# Nanobody design against a NifU family protein

The target was the SUF system NifU family Fe-S cluster assembly protein from Erysipelotrichia bacterium.

Target sequence: MHTIKDNPILKREIMMDHYESPRNFQLSNDSFYRQIHVYSQSCQDDIHLQILINKDIIEDVRFEGKACVIATAATSIMTELIKGCSIKQANEIIENYFAMINQKEYDENLLKEAVALETIGKQANRISCATLSWNGLKELLNENEKKQSESNKN

Starting nanobody, numbered sequentially like the target: QVQLQESGGGLVQPGGSLRLSCTASESILNIVVMGWYRQISGKERELVARIFGKSGNTDYSDSVKGRFTITRDNTKNTVYLQMNSLKRGDTAVYYCNALIELNRPLLDIWGQGTQVTVSS

Predicted complex (target, then binder):
């Protein structure tokens, strides 16, 4: 069994699968979802991202929009990877994803299918596409933590 | 097409109990969240209780905490709302709601509602 890291054909297959059949590719109308709109001027990608969090658990992650192959696949993979995680686990995954994109050491067992995007970090003109939705996720998690901190203050 | 069927509503005296049930018409592969809302006459529909699919965590409105309990029976695709210590202010139409992933798009499904009346 080959790892994703060592298999360029598998990396391409994973990216195309997530592009052609994106997971969680539908926003919810439920008012309990938090939403962010992210776009990249360089890639002209336009993505709306949603999370549903209850008591530190990310219960659902969704997205819609128009984006290139890399941005769509990166987002689709991200939604599958963090769904069901605690906020702490999600932050660890985010750290490892950005480490991978920046050509530093990372834990491939944490990133699973996201390893398919490893070589995009070597293509400076495509890094923004690969990180757009991941930056949106960081923003949503930071906003959630600030809200919880504010409501707990007396 | 998935449909939600509610049962268990009715007339009860203050301090009494009722148990609502909500059953999905088909096997549900993935429930994101399922629960109960109510509409008190003259007011907007409000959350009562919900249970989350991934964590099993529950969430309650402040007005029902300690009196109502939501539970799920995955073998019957059914969610229950045990309503204890009912008050006249609990009189409302209660709606079951489910946010569900089938192999395709996310579905936001509502039941037809069941009347709960707390009156002497």
């Amino acid at each position: 069994m080959h790892t994703i890291k060592d298999n360029p054909i598998l990396k391409r297959e994973i990216m195309m699968d997530h592009y052609e059949s994106p997971r969680n590719f539908q926003l919810s109308n439920d008012s309990f979802y938090r939403q962010i709109h992210v776009y990249s001027q360089s890639c002209q990608d336009d993505i709306h991202l949603q999370i549903l969090i209850n008591k530190d658990i990310i219960e659902d992650v969704r997205f819609e929009g128009k984006a290139c192959v890399i941005a769509t696949a990166a987002t689709s993979i991200m939604t599958e990877l963090i769904k069901g995680c605690s906020i702490k686990q999600a932050n660890e995954i985010i750290e490892n994803y950005f480490a991978m994109i920046n050509q530093k050491e990372y834990d491939e067992n944490l990133l699973k299918e996201a390893v398919a995007l490893e070589t995009i970090g070597k293509q400076a003109n495509r890094i923004s596409c690969a990180t757009l939705s991941w930056n949106g996720l960081k923003e949503l998690l930071n906003e959630n933590e600030k809200k919880q901190s504010e409501s707990n203050k007396n | 097409q998935v449909q939600l069927q509610e049962s268990g509503g009715g007339l009860v005296q203050p301090g009494g109990s009722l148990r609502l049930s909500c059953t999905a018409s088909e096997s549900i592969l993935n429930i994101v969240v399922m629960g109960w809302y109510r509409q008190i006459s003259g007011k907007e529909r409000e959350l009562v209780a919900r249970i989350f699919g991934k964590s099993g965590n529950t969430d309650y409105s402040d007005s029902v905490k300690g009196r109502f309990t939501i539970t799920r029976d995955n073998t019957k695709n059914t969610v229950y709302l045990q309503m204890n210590s009912l008050k006249r202010g609990d009189t409302a139409v209660y709606y079951c709601n489910a946010l569900i992933e089938l192999n395709r798009p996310l579905l936001d499904i509502w039941g037809q509602g069941t009347q709960v009346t707390v009156s002497s």

Nothing here was measured: the structures were computed, and every binding outcome was inferred from them.

## Contacts made by CDR2 and CDR3

The first variant carried R50W/K54N in CDR2. In the starting design, which served as the baseline, R50 lay against target F32, and K54 against target E59 and K83. Introduced into the binder, the pair gave a predicted affinity that was severely compromised. No reliable binding pose emerged, so new contacts could not be assigned. Losing two long, positive side chains near acidic target residues may have been costly, but the two effects could not be separated.

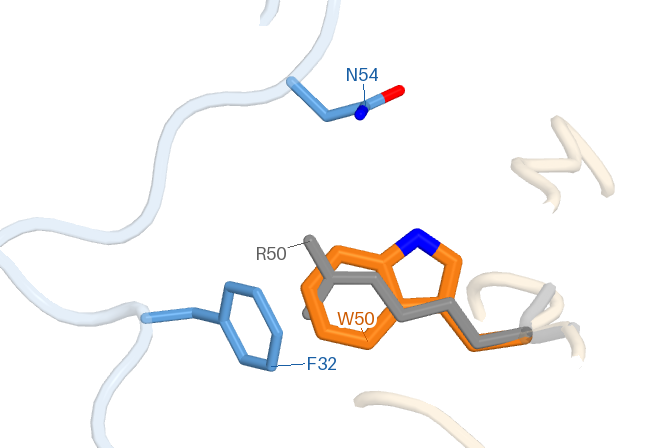
R50W near target F32 and N54, with the variant overlaid on the baseline pose and the old side chain in gray, the new one in orange and target residues in blue. Each close-up shows one of several predicted models, with close polar atoms joined by dashes; the text follows the consensus of the predictions, so the two can differ.

L106W enlarged a CDR3 leucine that touched target Q26, S28 and R62 and formed a backbone hydrogen bond to Q26. Relative to the baseline, it made the predicted interaction much weaker. The model could not place the binder with confidence, perhaps because an indole ring was too large for the space leucine had filled.

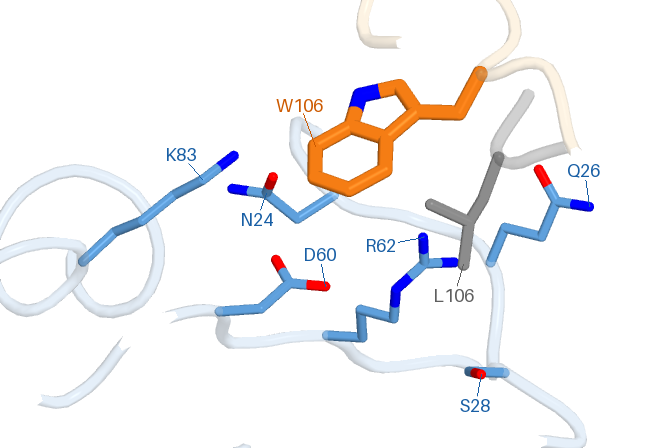
L106W among target Q26, S28, R62 and their neighbours.

E101L removed a CDR3 carboxylate that formed salt bridges with target R62 and K83, although it also lay near the like-charged target D60. The mutation greatly weakened the modelled association and left no dependable pose. Leucine cannot pair with either positive charge, and that loss probably outweighed any relief of repulsion from D60.

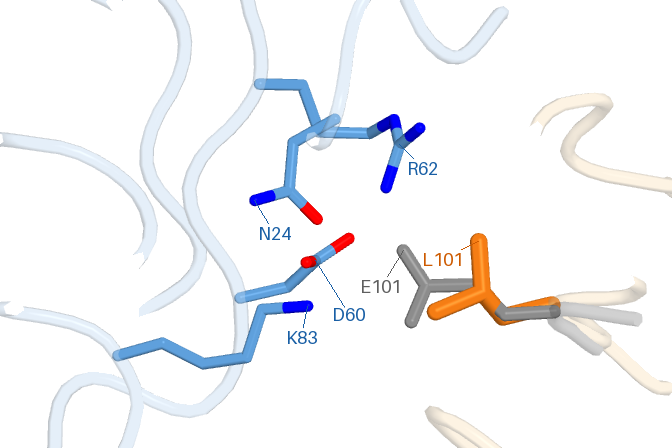
E101L near target D60, R62 and K83.

T58I/L99Y changed both loops. Binder T58, in CDR2, made a backbone hydrogen bond to target K55, while L99, in CDR3, rested on target Y33. Together the mutations gave a far lower predicted affinity, with no well-defined complex. Tyrosine may have crowded Y33, or isoleucine may have disturbed CDR2, but neither was tested alone.

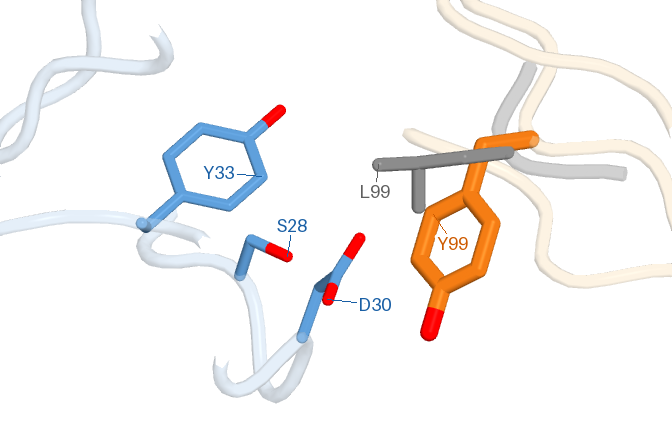
L99Y beside target S28, D30 and Y33.

L106P returned to the binder leucine that was hydrogen-bonded through its backbone to target Q26. Compared with the baseline, it made the computed interaction much weaker, and the pose became uncertain. Proline restricts the backbone, has no amide hydrogen to donate and reaches less far than leucine. With both tryptophan and proline disfavored, the site appeared to need a particular shape as well as a nonpolar side chain.

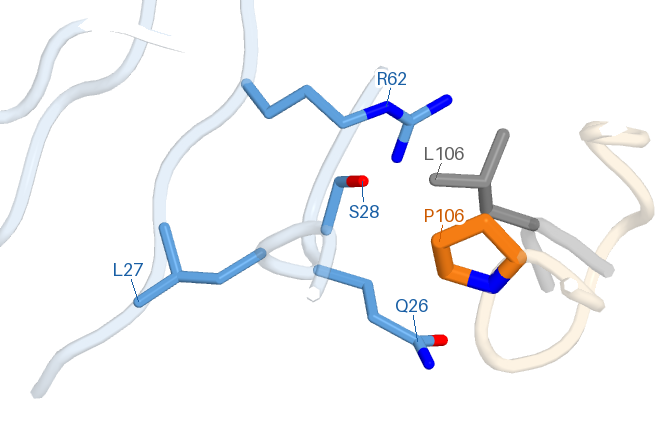
L106P near target Q26, L27, S28 and R62.

## CDR2 against the target's strands

F52L/S55Y shrank one CDR2 residue and enlarged another. Binder F52 covered target L52, N54 and E59. Binder S55 touched target I57 and hydrogen-bonded to E59 through both backbone and side chain. The pair sharply weakened the predicted association, and no trustworthy pose remained. It removed a flat ring from the strand surface and put a bulky one where a small hydroxyl group had fitted, and either change could have been responsible.

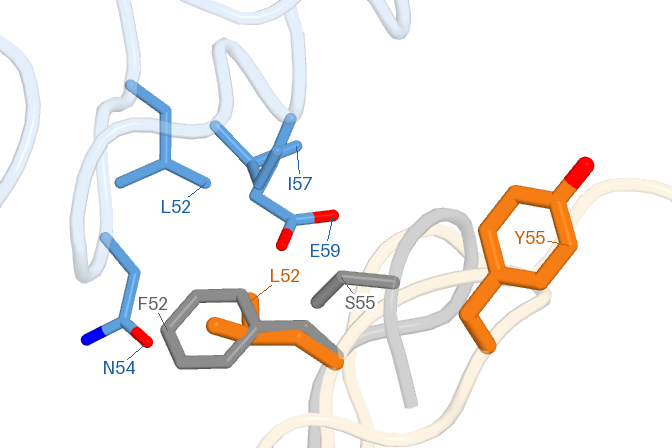
F52L/S55Y overlaid on the baseline pose, with target L52, N54, I57 and E59.

S55N changed only the binder serine that contacted target I57 and E59. Its predicted affinity was also badly compromised, with no settled binding mode. Asparagine can form hydrogen bonds, but it is larger and presents its donor farther from the backbone. Serine's short reach therefore probably mattered, which would fit the tyrosine variant too.

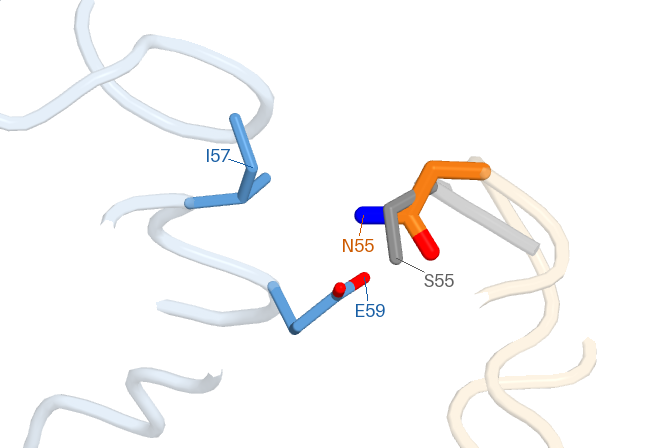
S55N overlaid on the baseline pose, next to target I57 and E59.

## Positions in and beside the contact patches

I100L swapped isomers at a CDR3 position with no consistent target contact. Relative to the baseline, it made the predicted interaction stronger. The leucine had no consistent contact either, so contacts did not explain the gain. Removing a branch close to the backbone might have helped the loop position its neighbours, L99 and E101. I100L was carried forward in the new baseline.

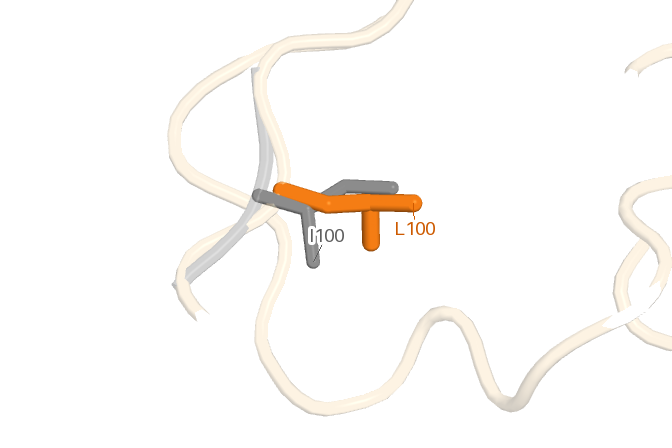
I100L, with no target residue near enough to be shown.

G53K added a long, charged side chain at a CDR2 glycine that only grazed target E59. It weakened the computed association by a wide margin, and the binder had no reliable placement. A lysine near a glutamate might seem attractive, but glycine allows backbone angles that other residues strain to adopt, and the loop may have depended on that freedom.

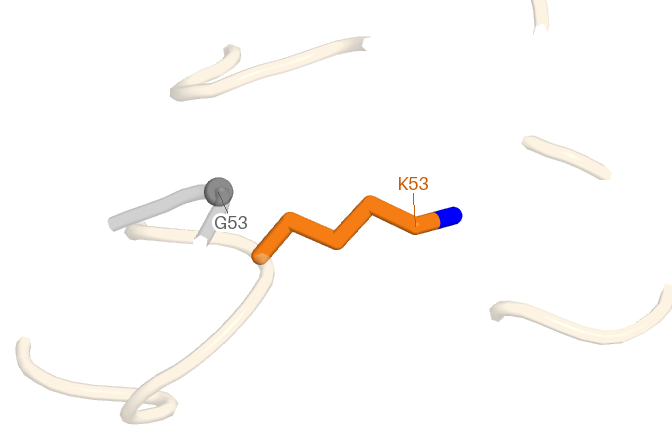
G53K, with no target residue within drawing distance.

L106A shortened the CDR3 leucine, which in this baseline lay against target S28 and R62 and retained its backbone hydrogen bond to Q26. The mutation gave a greatly reduced predicted affinity and no convincing pose. Alanine can make the same backbone bond, so the side chain itself was probably needed. A good fit between leucine and this patch would account for all three substitutions tried here.

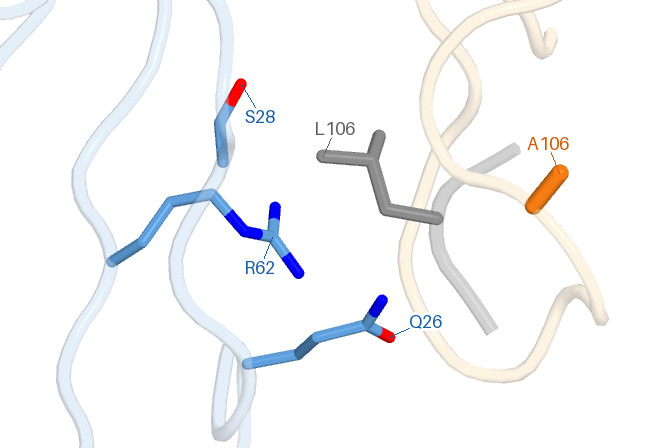
L106A overlaid on the baseline pose, with target Q26, S28 and R62.

V32L/E101T altered two binder residues near target D60. V32, in CDR1, touched D60 directly, while E101 paired with target R62 and K83. The combination made the modelled interaction far weaker than the baseline's and left the pose unresolved. Threonine, like leucine before it, could not preserve the salt bridges, but the added length at position 32 may also have contributed.

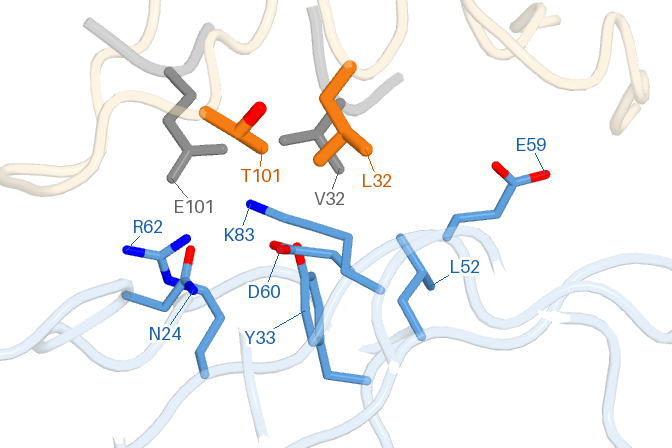
V32L/E101T near target Y33, D60, R62, K83 and their neighbours.

## CDR2 and CDR1 around target residues 52 to 60

F52Y/D59E made two conservative changes in CDR2. Binder F52 lay across target L52, N54 and E59, and binder D59 just reached target N54. The pair strengthened the predicted association. Y52 kept the same three partners, the new binder glutamate lightly touched target F32 as well as N54, and the backbone hydrogen bond from binder T58 to target K55 disappeared. Tyrosine's hydroxyl may have suited the partly polar surface, or glutamate's extra reach may have helped, but the credit could not be divided. Both mutations joined I100L in the baseline.

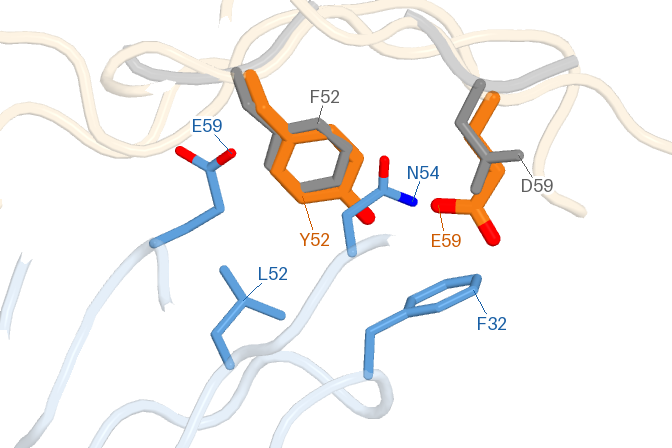
F52Y/D59E beside target F32, L52, N54 and E59.

G53L/K54R changed adjacent CDR2 residues. G53 made only marginal contact with target E59, whereas K54 now formed a backbone hydrogen bond to E59 and lay against target E59, K83 and G84. The resulting predicted affinity was heavily compromised, and no credible pose was found. Arginine kept the charge but changed the shape of the tip. Loss of the glycine could have been sufficient, as G53K suggested, so the effect of arginine remained unknown.

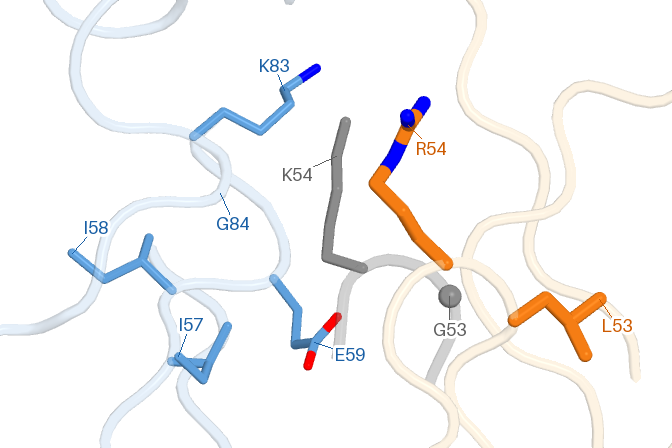
G53L/K54R overlaid on the baseline pose, near target I57, E59, K83 and G84.

V32I added one carbon to the CDR1 valine touching target D60. Relative to the baseline, it made the predicted interaction much weaker. A pose was still obtained, with I32 against D60. Binder N57 gained a hydrogen bond to the backbone of target N54, and binder L99 shifted from target D30 to Y33. These changes did not account for so large a loss. Extra nonpolar bulk beside a carboxylate may have been unfavorable, which would also fit the earlier variant containing V32L.

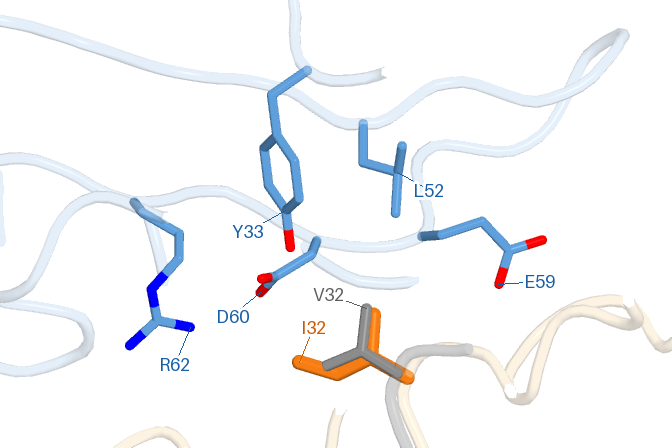
V32I near target D60 and the surrounding Y33, L52, E59 and R62.

## The edges of the interface

P105Y replaced a CDR3 proline that only brushed target Q26. It strengthened the modelled association. Y105 still made little contact with Q26, but binder L99 regained its packing against target Y33. The benefit may have been indirect, with a less constrained backbone letting CDR3 settle better, although V32I had shown that the Y33 contact alone did not ensure a gain. P105Y was added to the baseline.

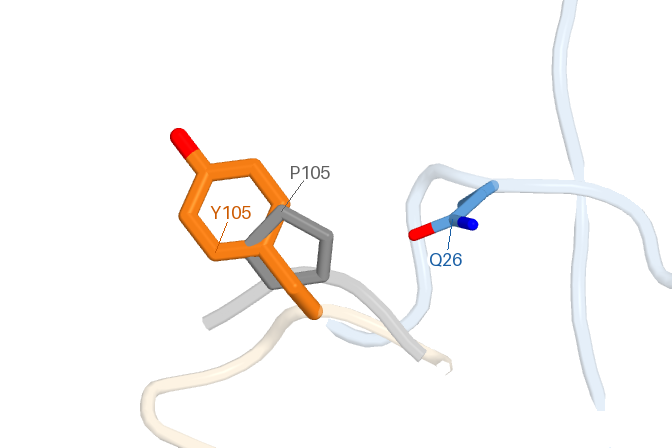
P105Y beside target Q26.

N57H introduced a ring at a CDR2 position that lightly touched target N54, K55 and I57. It gave a lower predicted affinity, and the baseline was retained. Yet H57 hydrogen-bonded to both the backbone and side chain of target N54 and lay against target K55. The added contacts did not explain the decline, and may have come at a cost in loop strain or lost hydration.

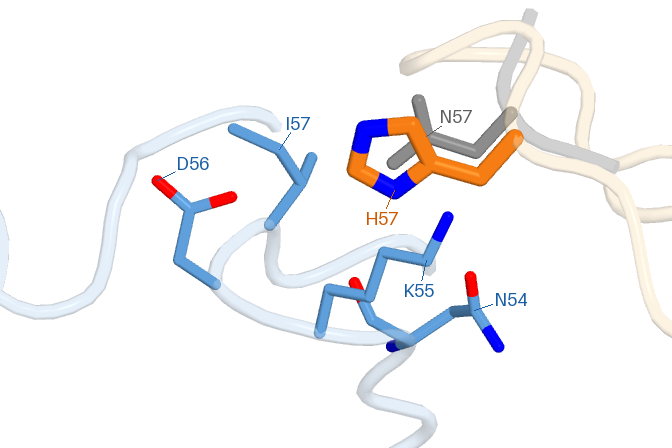
N57H near target N54, K55, D56 and I57.

## The interface as a whole

The best design carried F52Y/D59E/I100L/P105Y. It was predicted to bind far better than the starting nanobody, and its interface was modelled with confidence.

Final sequence: QVQLQESGGGLVQPGGSLRLSCTASESILNIVVMGWYRQISGKERELVARIYGKSGNTEYSDSVKGRFTITRDNTKNTVYLQMNSLKRGDTAVYYCNALLELNRYLLDIWGQGTQVTVSS

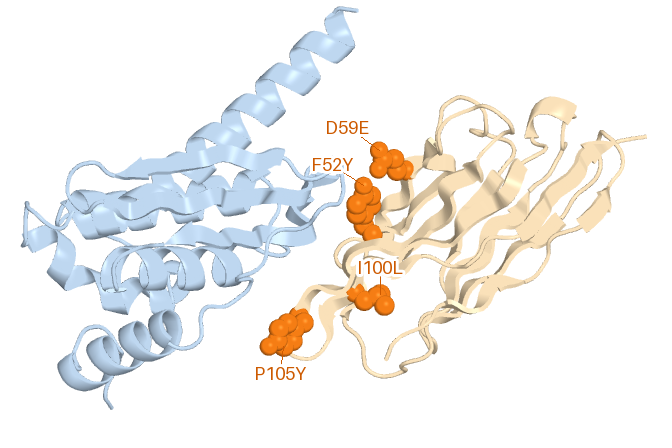
The final complex, with the target in pale blue, the binder in pale orange and the side chains that differ from the start as orange spheres.

In CDR2, the predictions favored an aromatic ring at binder position 52, lying across target L52, N54 and E59. Next to it they favored glycine at 53, and a small serine at 55 that hydrogen-bonded to target E59. Binder K54 added a backbone bond to the same glutamate, while binder R50 formed a salt bridge with target D30 and joined framework L47 against target F32. K54 and R50 were only changed alongside other residues, so their individual requirements remained open.

In CDR3, the predictions favored an acidic residue at 101 to pair with target R62 and K83, and leucine at 106 to fit against target S28 and R62 while its backbone bonded to Q26. Binder L99 rested on target Y33, and binder R104 hydrogen-bonded to the backbone of target S21, despite lying near the positive target R23. In CDR1, valine was preferred to larger side chains against target D60.

The predictions argued against adding bulk at binder positions 32, 53 and 55, removing the charge at 101, or reshaping the leucine at 106. Extra hydrogen bonds, as with histidine at 57, were no guarantee of improvement. What they favored was keeping the central contacts, with only a conservative change such as the one at 52, and adjusting lightly engaged loop positions, notably with leucine at 100 and tyrosine at 105.